# Substitutions at the interface of a nanobody and a bacterial ABM domain-containing protein

The target was a bacterial ABM domain-containing protein: MSQPYLQVIAHYHAQPGAQEQVGALLARLAEHTRTEPANLYYEYFQSGSDPCHFVILEKYRDMHGLDEHRQTAHFQAIGIGQIIPLLARREVESHMVTPDS

The starting nanobody, numbered sequentially rather than by an antibody scheme, was: QWQLVESGGGLVQAGGSLRLSCTASGFTFRIYRMGWYRQTAGNEREWVAWITTRGSAYYADSVKGRFTISRDNAKNTVYLQMNSLKPEDTAVYYCAALYINLGGSDREFYWGQGTPVTVSS

In silico complex, binder last:
Amino acid sequence: MSQPYLQVIAHYHAQPGAQEQVGALLARLAEHTRTEPANLYYEYFQSGSDPCHFVILEKYRDMHGLDEHRQTAHFQAIGIGQIIPLLARREVESHMVTPDS
Amino acid sequence: QWQLVESGGGLVQAGGSLRLSCTASGFTFRIYRMGWYRQTAGNEREWVAWITTRGSAYYADSVKGRFTISRDNAKNTVYLQMNSLKPEDTAVYYCAALYINLGGSDREFYWGQGTPVTVSS
Repeated sequence: MSQPYLQVIAHYHAQPGAQEQVGALLARLAEHTRTEPANLYYEYFQSGSDPCHFVILEKYRDMHGLDEHRQTAHFQAIGIGQIIPLLARREVESHMVTPDS
Repeated sequence: QWQLVESGGGLVQAGGSLRLSCTASGFTFRIYRMGWYRQTAGNEREWVAWITTRGSAYYADSVKGRFTISRDNAKNTVYLQMNSLKPEDTAVYYCAALYINLGGSDREFYWGQGTPVTVSS
């Protein structure tokens, strides 16, 4: 049986014209995030129907792992310092997943 | 109505130091992340530094070891101490304030009017 994990789903909506810059920053953020001991999965996707819309799928063992991610230098510098000012809208939700339930 | 007012910009020789200040009003300062950005003509604004509500500081690679961000919640003020200045640091420096709920959708972002800094060789 697989252990429970925290699934995070983030929607980033770039300001018009900022989608290429947001995509490049997400590539850098993803590389750093995958080095975190508590990160189990990190991938981002650009919507085929709306190139300003990105979805990020993240998995952590639990909320503590997500809290650690949010304290990292790369999240603070790239995520908060660079990506977030380029967004028109941001939505994030998370929930625990129990495999085989 | 919110306000961010920068001060401390000016002309300084390479190798010198300058301290920027930004005083905030119209929002609850202590719950906002505070930061500095800079911009040269014809270019996008570049992130320089952030300081969290708990006082943890983060820096762009180009300024690490030379710049220090700090905050004084009693004075609603954030500072940027800039040491070992280089001509490449020449820009208009903008104060920024960010409230964000990282687990949700709440987001408020404020910019100041900017203070110019010129570093002469």

Nothing was measured experimentally; all structures and binding effects are computational predictions.

## The CDR loops and the target surface around I80 and I84

The first step introduced D106R into CDR3, and modelled binding moved downward relative to the starting design, which served as the reference. Binder D106 had made no stable contact with the target, and the variant could not be placed reliably. The contacts therefore did not explain the cost of reversing this charge.

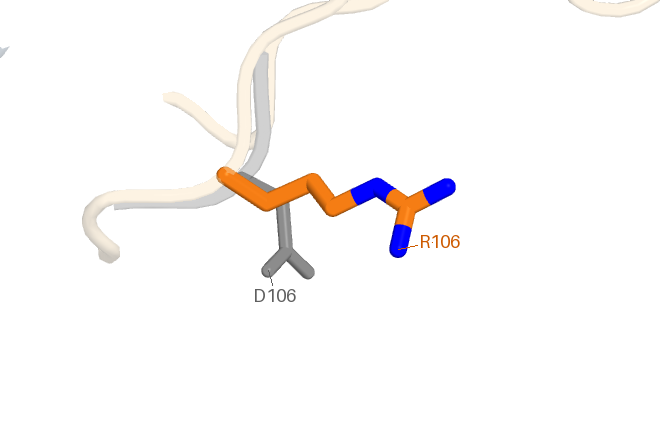
D106R, with the old side chain in gray and the new in orange; target residues, blue in the close-ups, are too distant to be drawn here. The close-ups each come from a single predicted structure, whose polar contacts are dashed; only those that persist from model to model count as bonds in the text.

The R33S mutant of step 2 was expected to bind less avidly than the reference. In CDR1, R33 had rested against I80 in a target helix, whereas the serine variant had no dependable binding mode. Serine was probably too short to reach I80, a loss that seemed to matter in this background.

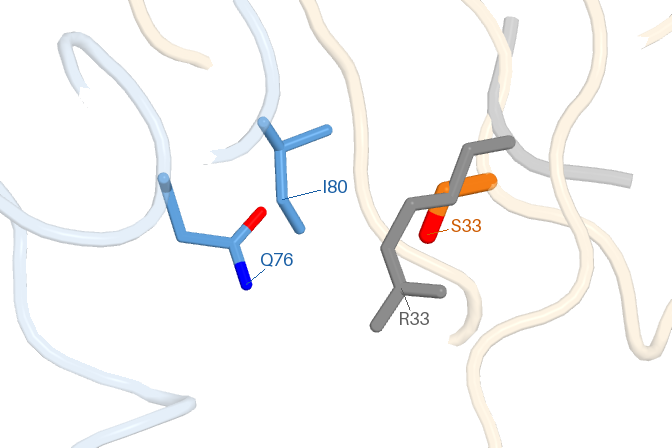
R33S beside target Q76 and I80.

Step 3 combined L98W, I100Q and F109V in CDR3, which appeared to impair predicted binding. Binder L98 had lain against target I84, I100 against I84 and R90, and F109 against P85. No convincing complex emerged. Crowding by tryptophan, the polarity of glutamine or the shortness of valine could each have disturbed this largely nonpolar patch.

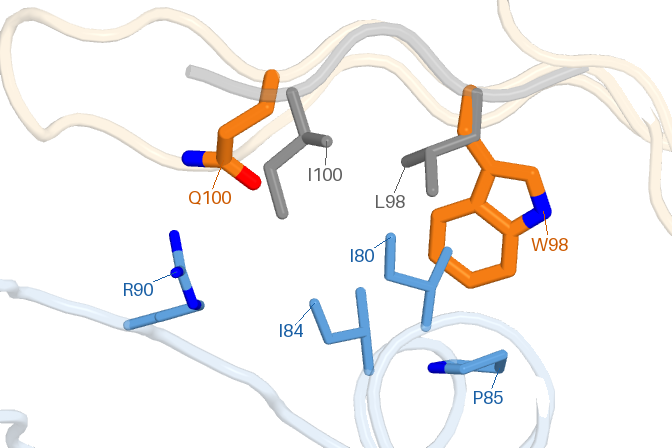
L98W and I100Q, laid onto the reference pose, with target I80, I84, P85 and R90.

In step 4, the G103T variant was impaired in computed binding. This CDR3 glycine had only grazed target R70 and V92, and with threonine the binder's position became uncertain. Such marginal contacts explained little, although a β-branched residue may have suited the local backbone poorly.

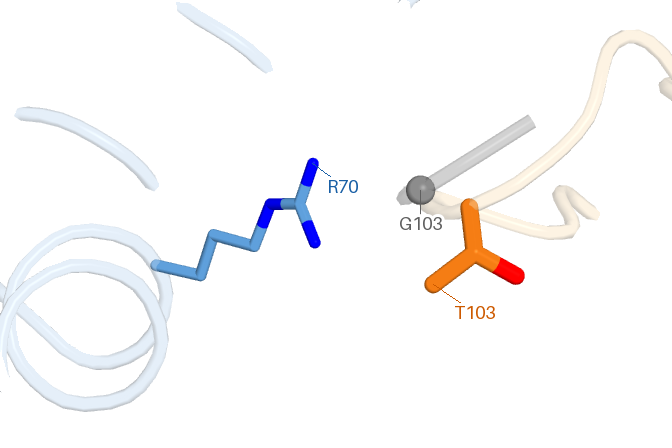
G103T next to target R70.

W50A, Y58I and N101D, tested together in step 5, made for a worse predicted binder. In CDR2, W50 had covered target I80 and G81, and Y58 had met A73 and Q76; in CDR3, the N101 backbone had hydrogen-bonded to target R90. The variant found no well-defined orientation. Removing aromatic surface from the target's helical face was a plausible cause, but no substitution was isolated.

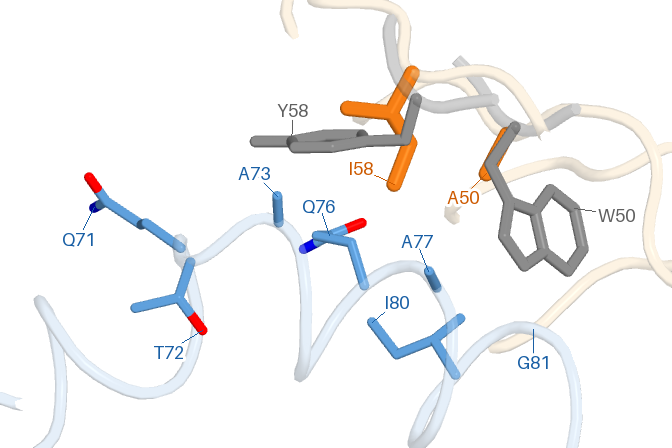
Y58I and W50A with target residues including A73, Q76, I80 and G81.

After T52D in step 6, modelled binding fell below that of the reference. T52, in CDR2, had only brushed target Q76, and no trustworthy contacts could be assigned to the aspartate. A charge at the rim of the interface may have been costly to desolvate, though the contacts left the cause open.

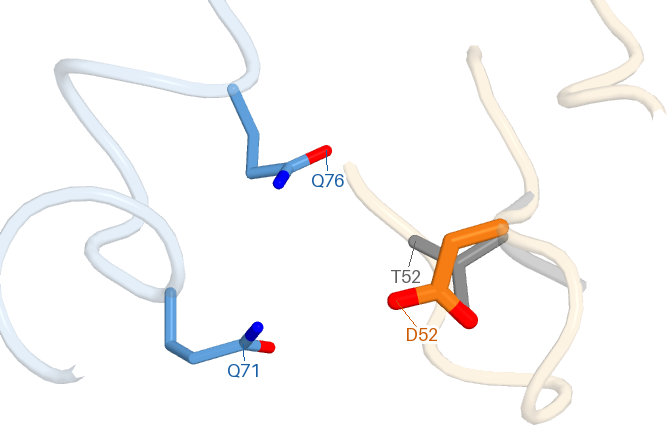
T52D, laid onto the reference pose, near target Q71 and Q76.

The G103D, D106E and R107I mutant of step 7 was predicted to bind less avidly than the reference. Of these CDR3 residues, only R107 had been substantially engaged, lying along target I84 and hydrogen-bonding to its backbone. Because the variant's placement was unreliable, the loss of that bond could not be separated from the effects of the acidic substitutions.

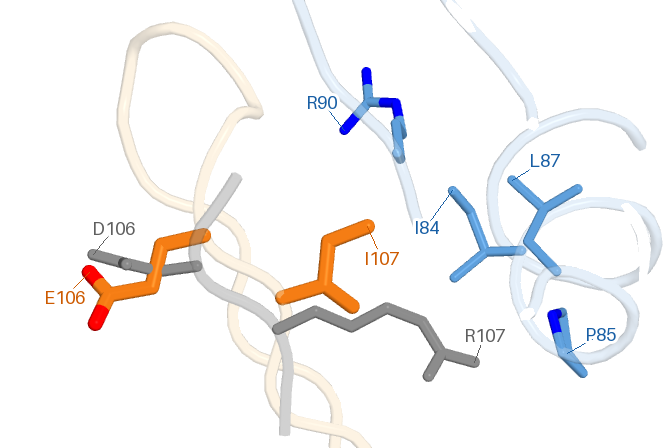
R107I and D106E with target I84, P85, L87 and R90.

In step 8, I100D appeared to weaken binding in the model. Binder I100 had sat against target I84 and R90, and the variant yielded no credible arrangement. Although aspartate might in principle pair with R90, the result suggested that nonpolar contact was worth more here.

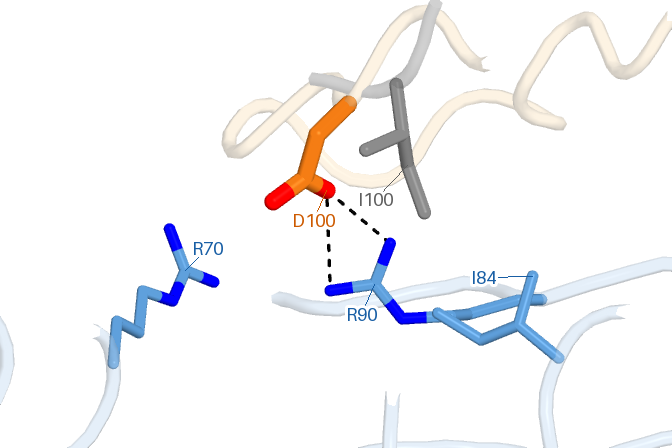
I100D among target R70, I84 and R90.

Predicted binding was impaired in the L98V variant of step 9. Binder L98 had contacted target I84, while the valine variant could not be positioned with confidence. Since valine is also hydrophobic, the length or shape of leucine probably mattered. The starting design remained the reference.

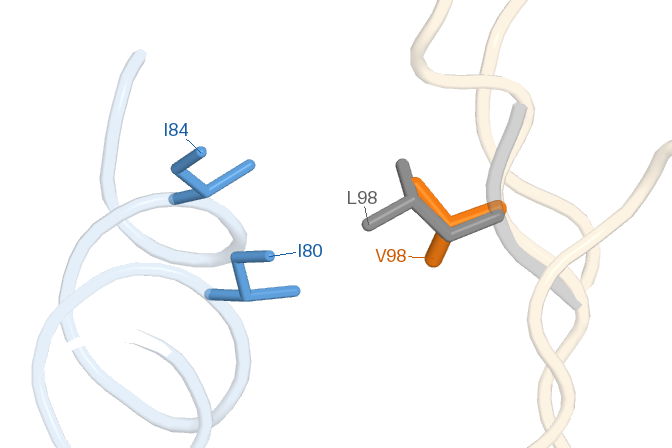
L98V, laid onto the reference pose, with target I80 and I84.

## The helical face from target Q71 to P85

In step 10, S56R, Y58F and F109L made for a far better predicted binder. S56, in CDR2, had lacked a stable partner, whereas R56 hydrogen-bonded to both the backbone and the side chain of target Q71. Binder F58 kept the contacts with A73 and Q76 without the tyrosine hydroxyl, and L109 kept the contact with P85. The reach and donor groups of arginine offered the most visible explanation, but its contribution was not isolated. All three substitutions were carried forward as the new reference.

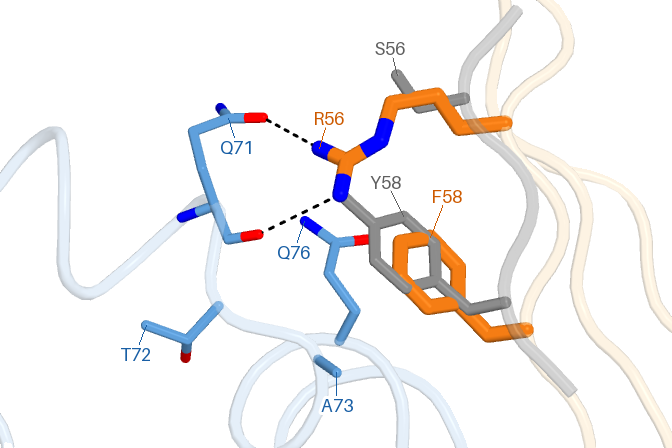
Y58F and S56R with target Q71, T72, A73 and Q76.

With R33H, L98I and I100Y in step 11, modelled binding dropped far below the reference. There, binder R33 had hydrogen-bonded to target Q76 and leaned on I80, while L98 and I100 had shared I84, with I100 also meeting R90. The variant had no reliable bound geometry. Reshaping the cluster around I84, shortening residue 33, or both may have been responsible.

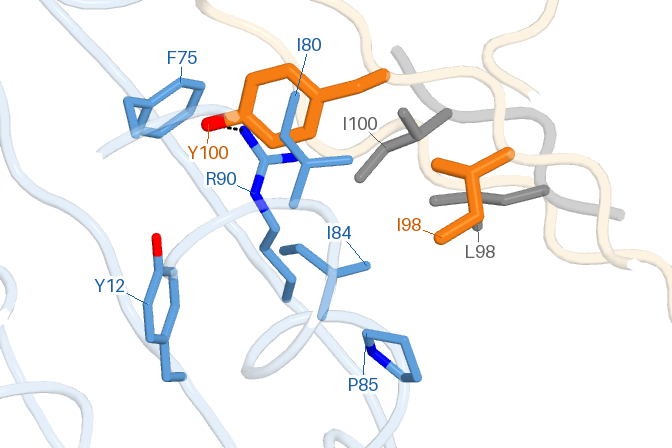
I100Y and L98I with target residues including F75, I80, I84 and R90.

The F58N mutant of step 12 was expected to bind far less avidly than the reference. The binder's phenyl ring had lain over target A73 and Q76, and with asparagine no convincing complex formed. As both tyrosine and phenylalanine had made these contacts, the site seemed to favor a broad ring over a small polar amide.

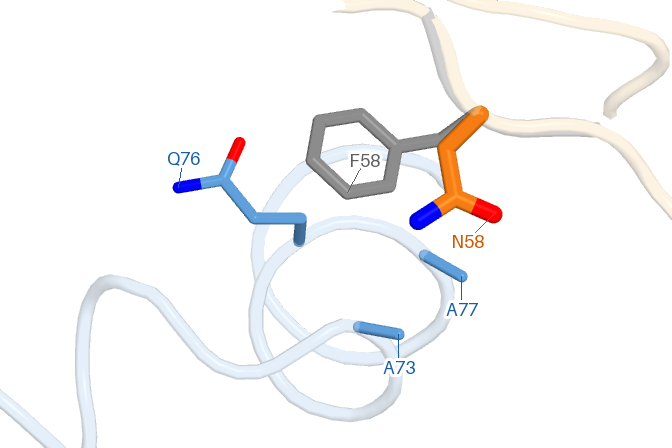
F58N, laid onto the reference pose, with target A73, Q76 and A77.

In step 13, L109I appeared to impair computed binding. Both isomers contacted target P85, so no lost partner accounted for the decline. Moving the branch closer to the binder's backbone may have worsened the fit against the proline ring.

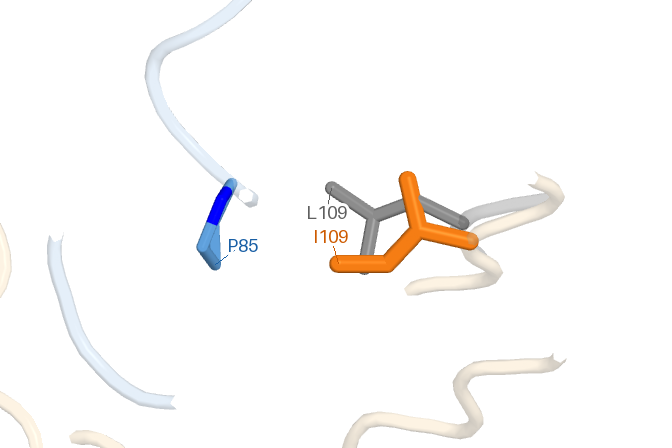
L109I beside target P85.

## CDR3 and the target strand around R90

In step 14, the variant carrying R33S, G103Q and R107I was essentially unchanged in predicted binding, and the reference was retained. Binder S33 gave up the contacts with target Q76 and I80, and L102 also lost I80. Q103 skimmed target M63 as well as R70 and V92. I107 lacked the arginine's hydrogen bonds to the backbone of target I84 and L87, but lay against I84 and R90. R33S, unfavorable in step 2, was thus tolerated here, perhaps because other contacts compensated.

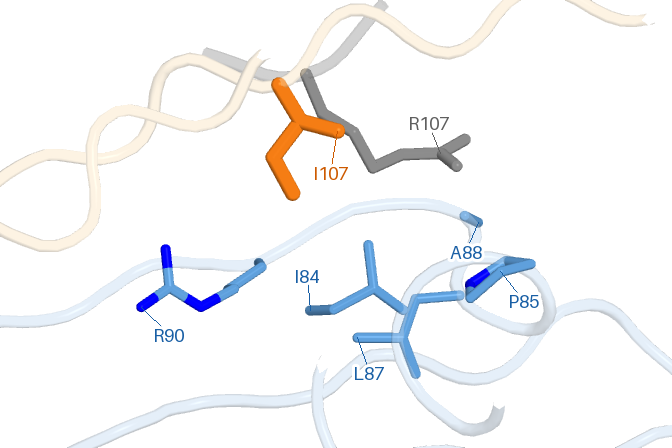
R107I in the triple variant, with target I84, P85, L87, A88 and R90.

Step 15 tested R107I alone, which made for a binder of about the same predicted strength and was not carried forward. Isoleucine again gave up the backbone hydrogen bonds while keeping target I84 and adding R90. Nonpolar contact could apparently stand in for the polar interactions of arginine.

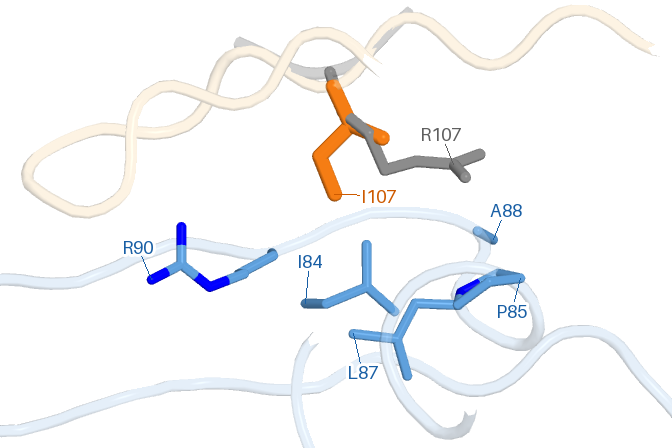
R107I alone, with target I84, P85, L87, A88 and R90.

After R33H, L102M and L109V in step 16, modelled binding moved downward. Binder M102 preserved leucine's backbone hydrogen bonds to target R70 and R90 and its contacts with R70, F75 and I80. However, H33 lost the bond to target Q76 and scarcely reached I80, and V109 only grazed P85. Elsewhere, binder F58, L98 and W111 gained contacts with target A77, I80 and P85, respectively, while binder W47 lost G81. The shorter side chains at 33 and 109 were plausible causes, although methionine could not be excluded.

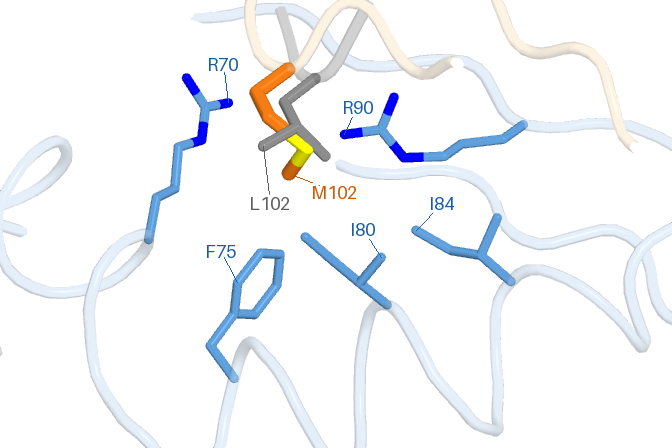
L102M among target R70, F75, I80, I84 and R90.

The G103L mutant of step 17 was predicted to bind less avidly than the reference. Like glycine, leucine made only glancing contact with target R70 and V92, and binder S105 gained a hydrogen bond to the backbone of target R90. These contacts did not explain the decline, and the glutamine tolerated in step 14 argued against size alone as the cause.

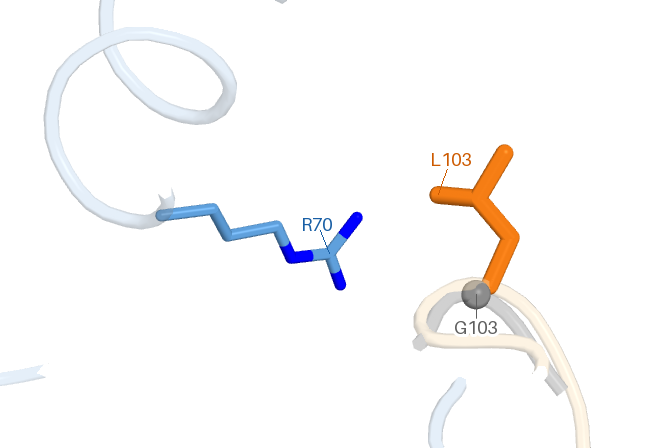
G103L next to target R70.

In step 18, R107F appeared to improve predicted binding, and the variant became the reference. Arginine's hydrogen bonds to the backbone of target I84 and L87 were lost, but the ring spread across I84, L87, A88, R89 and R90, where the target passes from helix through loop to strand. Since isoleucine had only matched arginine, the broader aromatic surface probably supplied the gain.

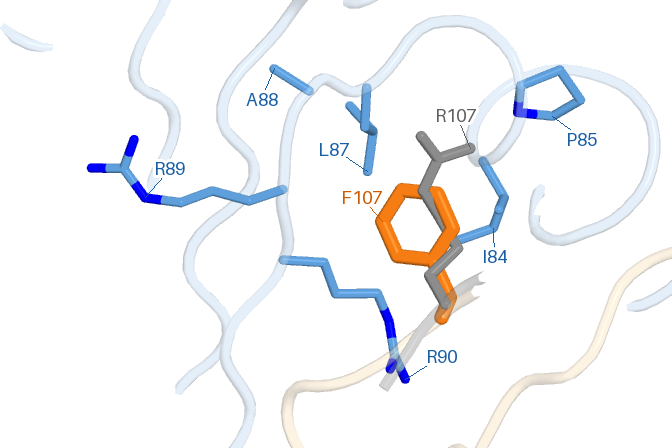
R107F with target I84, P85, L87, A88, R89 and R90.

## The interface as a whole

The best design carried S56R, Y58F, R107F and F109L. It was predicted to bind far better than the starting nanobody, with moderate confidence in the modelled interface.

Its sequence was: QWQLVESGGGLVQAGGSLRLSCTASGFTFRIYRMGWYRQTAGNEREWVAWITTRGRAFYADSVKGRFTISRDNAKNTVYLQMNSLKPEDTAVYYCAALYINLGGSDFELYWGQGTPVTVSS

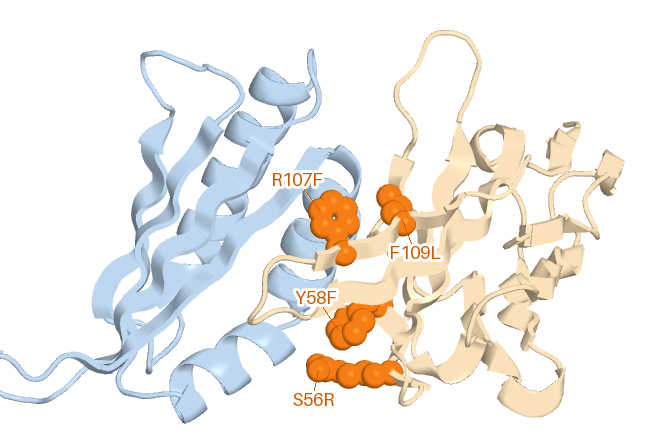
The final complex, with the target in pale blue, the binder in pale orange and the side chains that differ from the start as orange spheres.

The predictions favored a binder that covered target I80, G81, I84 and P85 with closely fitting, mostly nonpolar side chains. In CDR3, this meant leucine at 98 and isoleucine at 100 against I84, leucine at 109 against P85, and phenylalanine at 107 extending onto the target strand. Backbone hydrogen bonds tied binder N101 and L102 to target R90, and L102 also to R70. Binder Y37, W47 and W50 provided aromatic contacts with the helical face, although none was tested alone. Nearby, the predictions favored an aromatic ring at 58 over target A73 and Q76 and, on the evidence of a combined step, arginine at 56 reaching target Q71. Arginine at 33, against target Q76 and I80, was the safer choice, though dispensable in one combination.

The predictions disfavored a small polar residue at binder position 58, aspartate at 52 or 100, arginine at 106, and threonine or leucine at 103. They also disfavored exchanging leucine for a β-branched residue at 98 or 109, which suggested that this surface required a matching shape as well as hydrophobicity.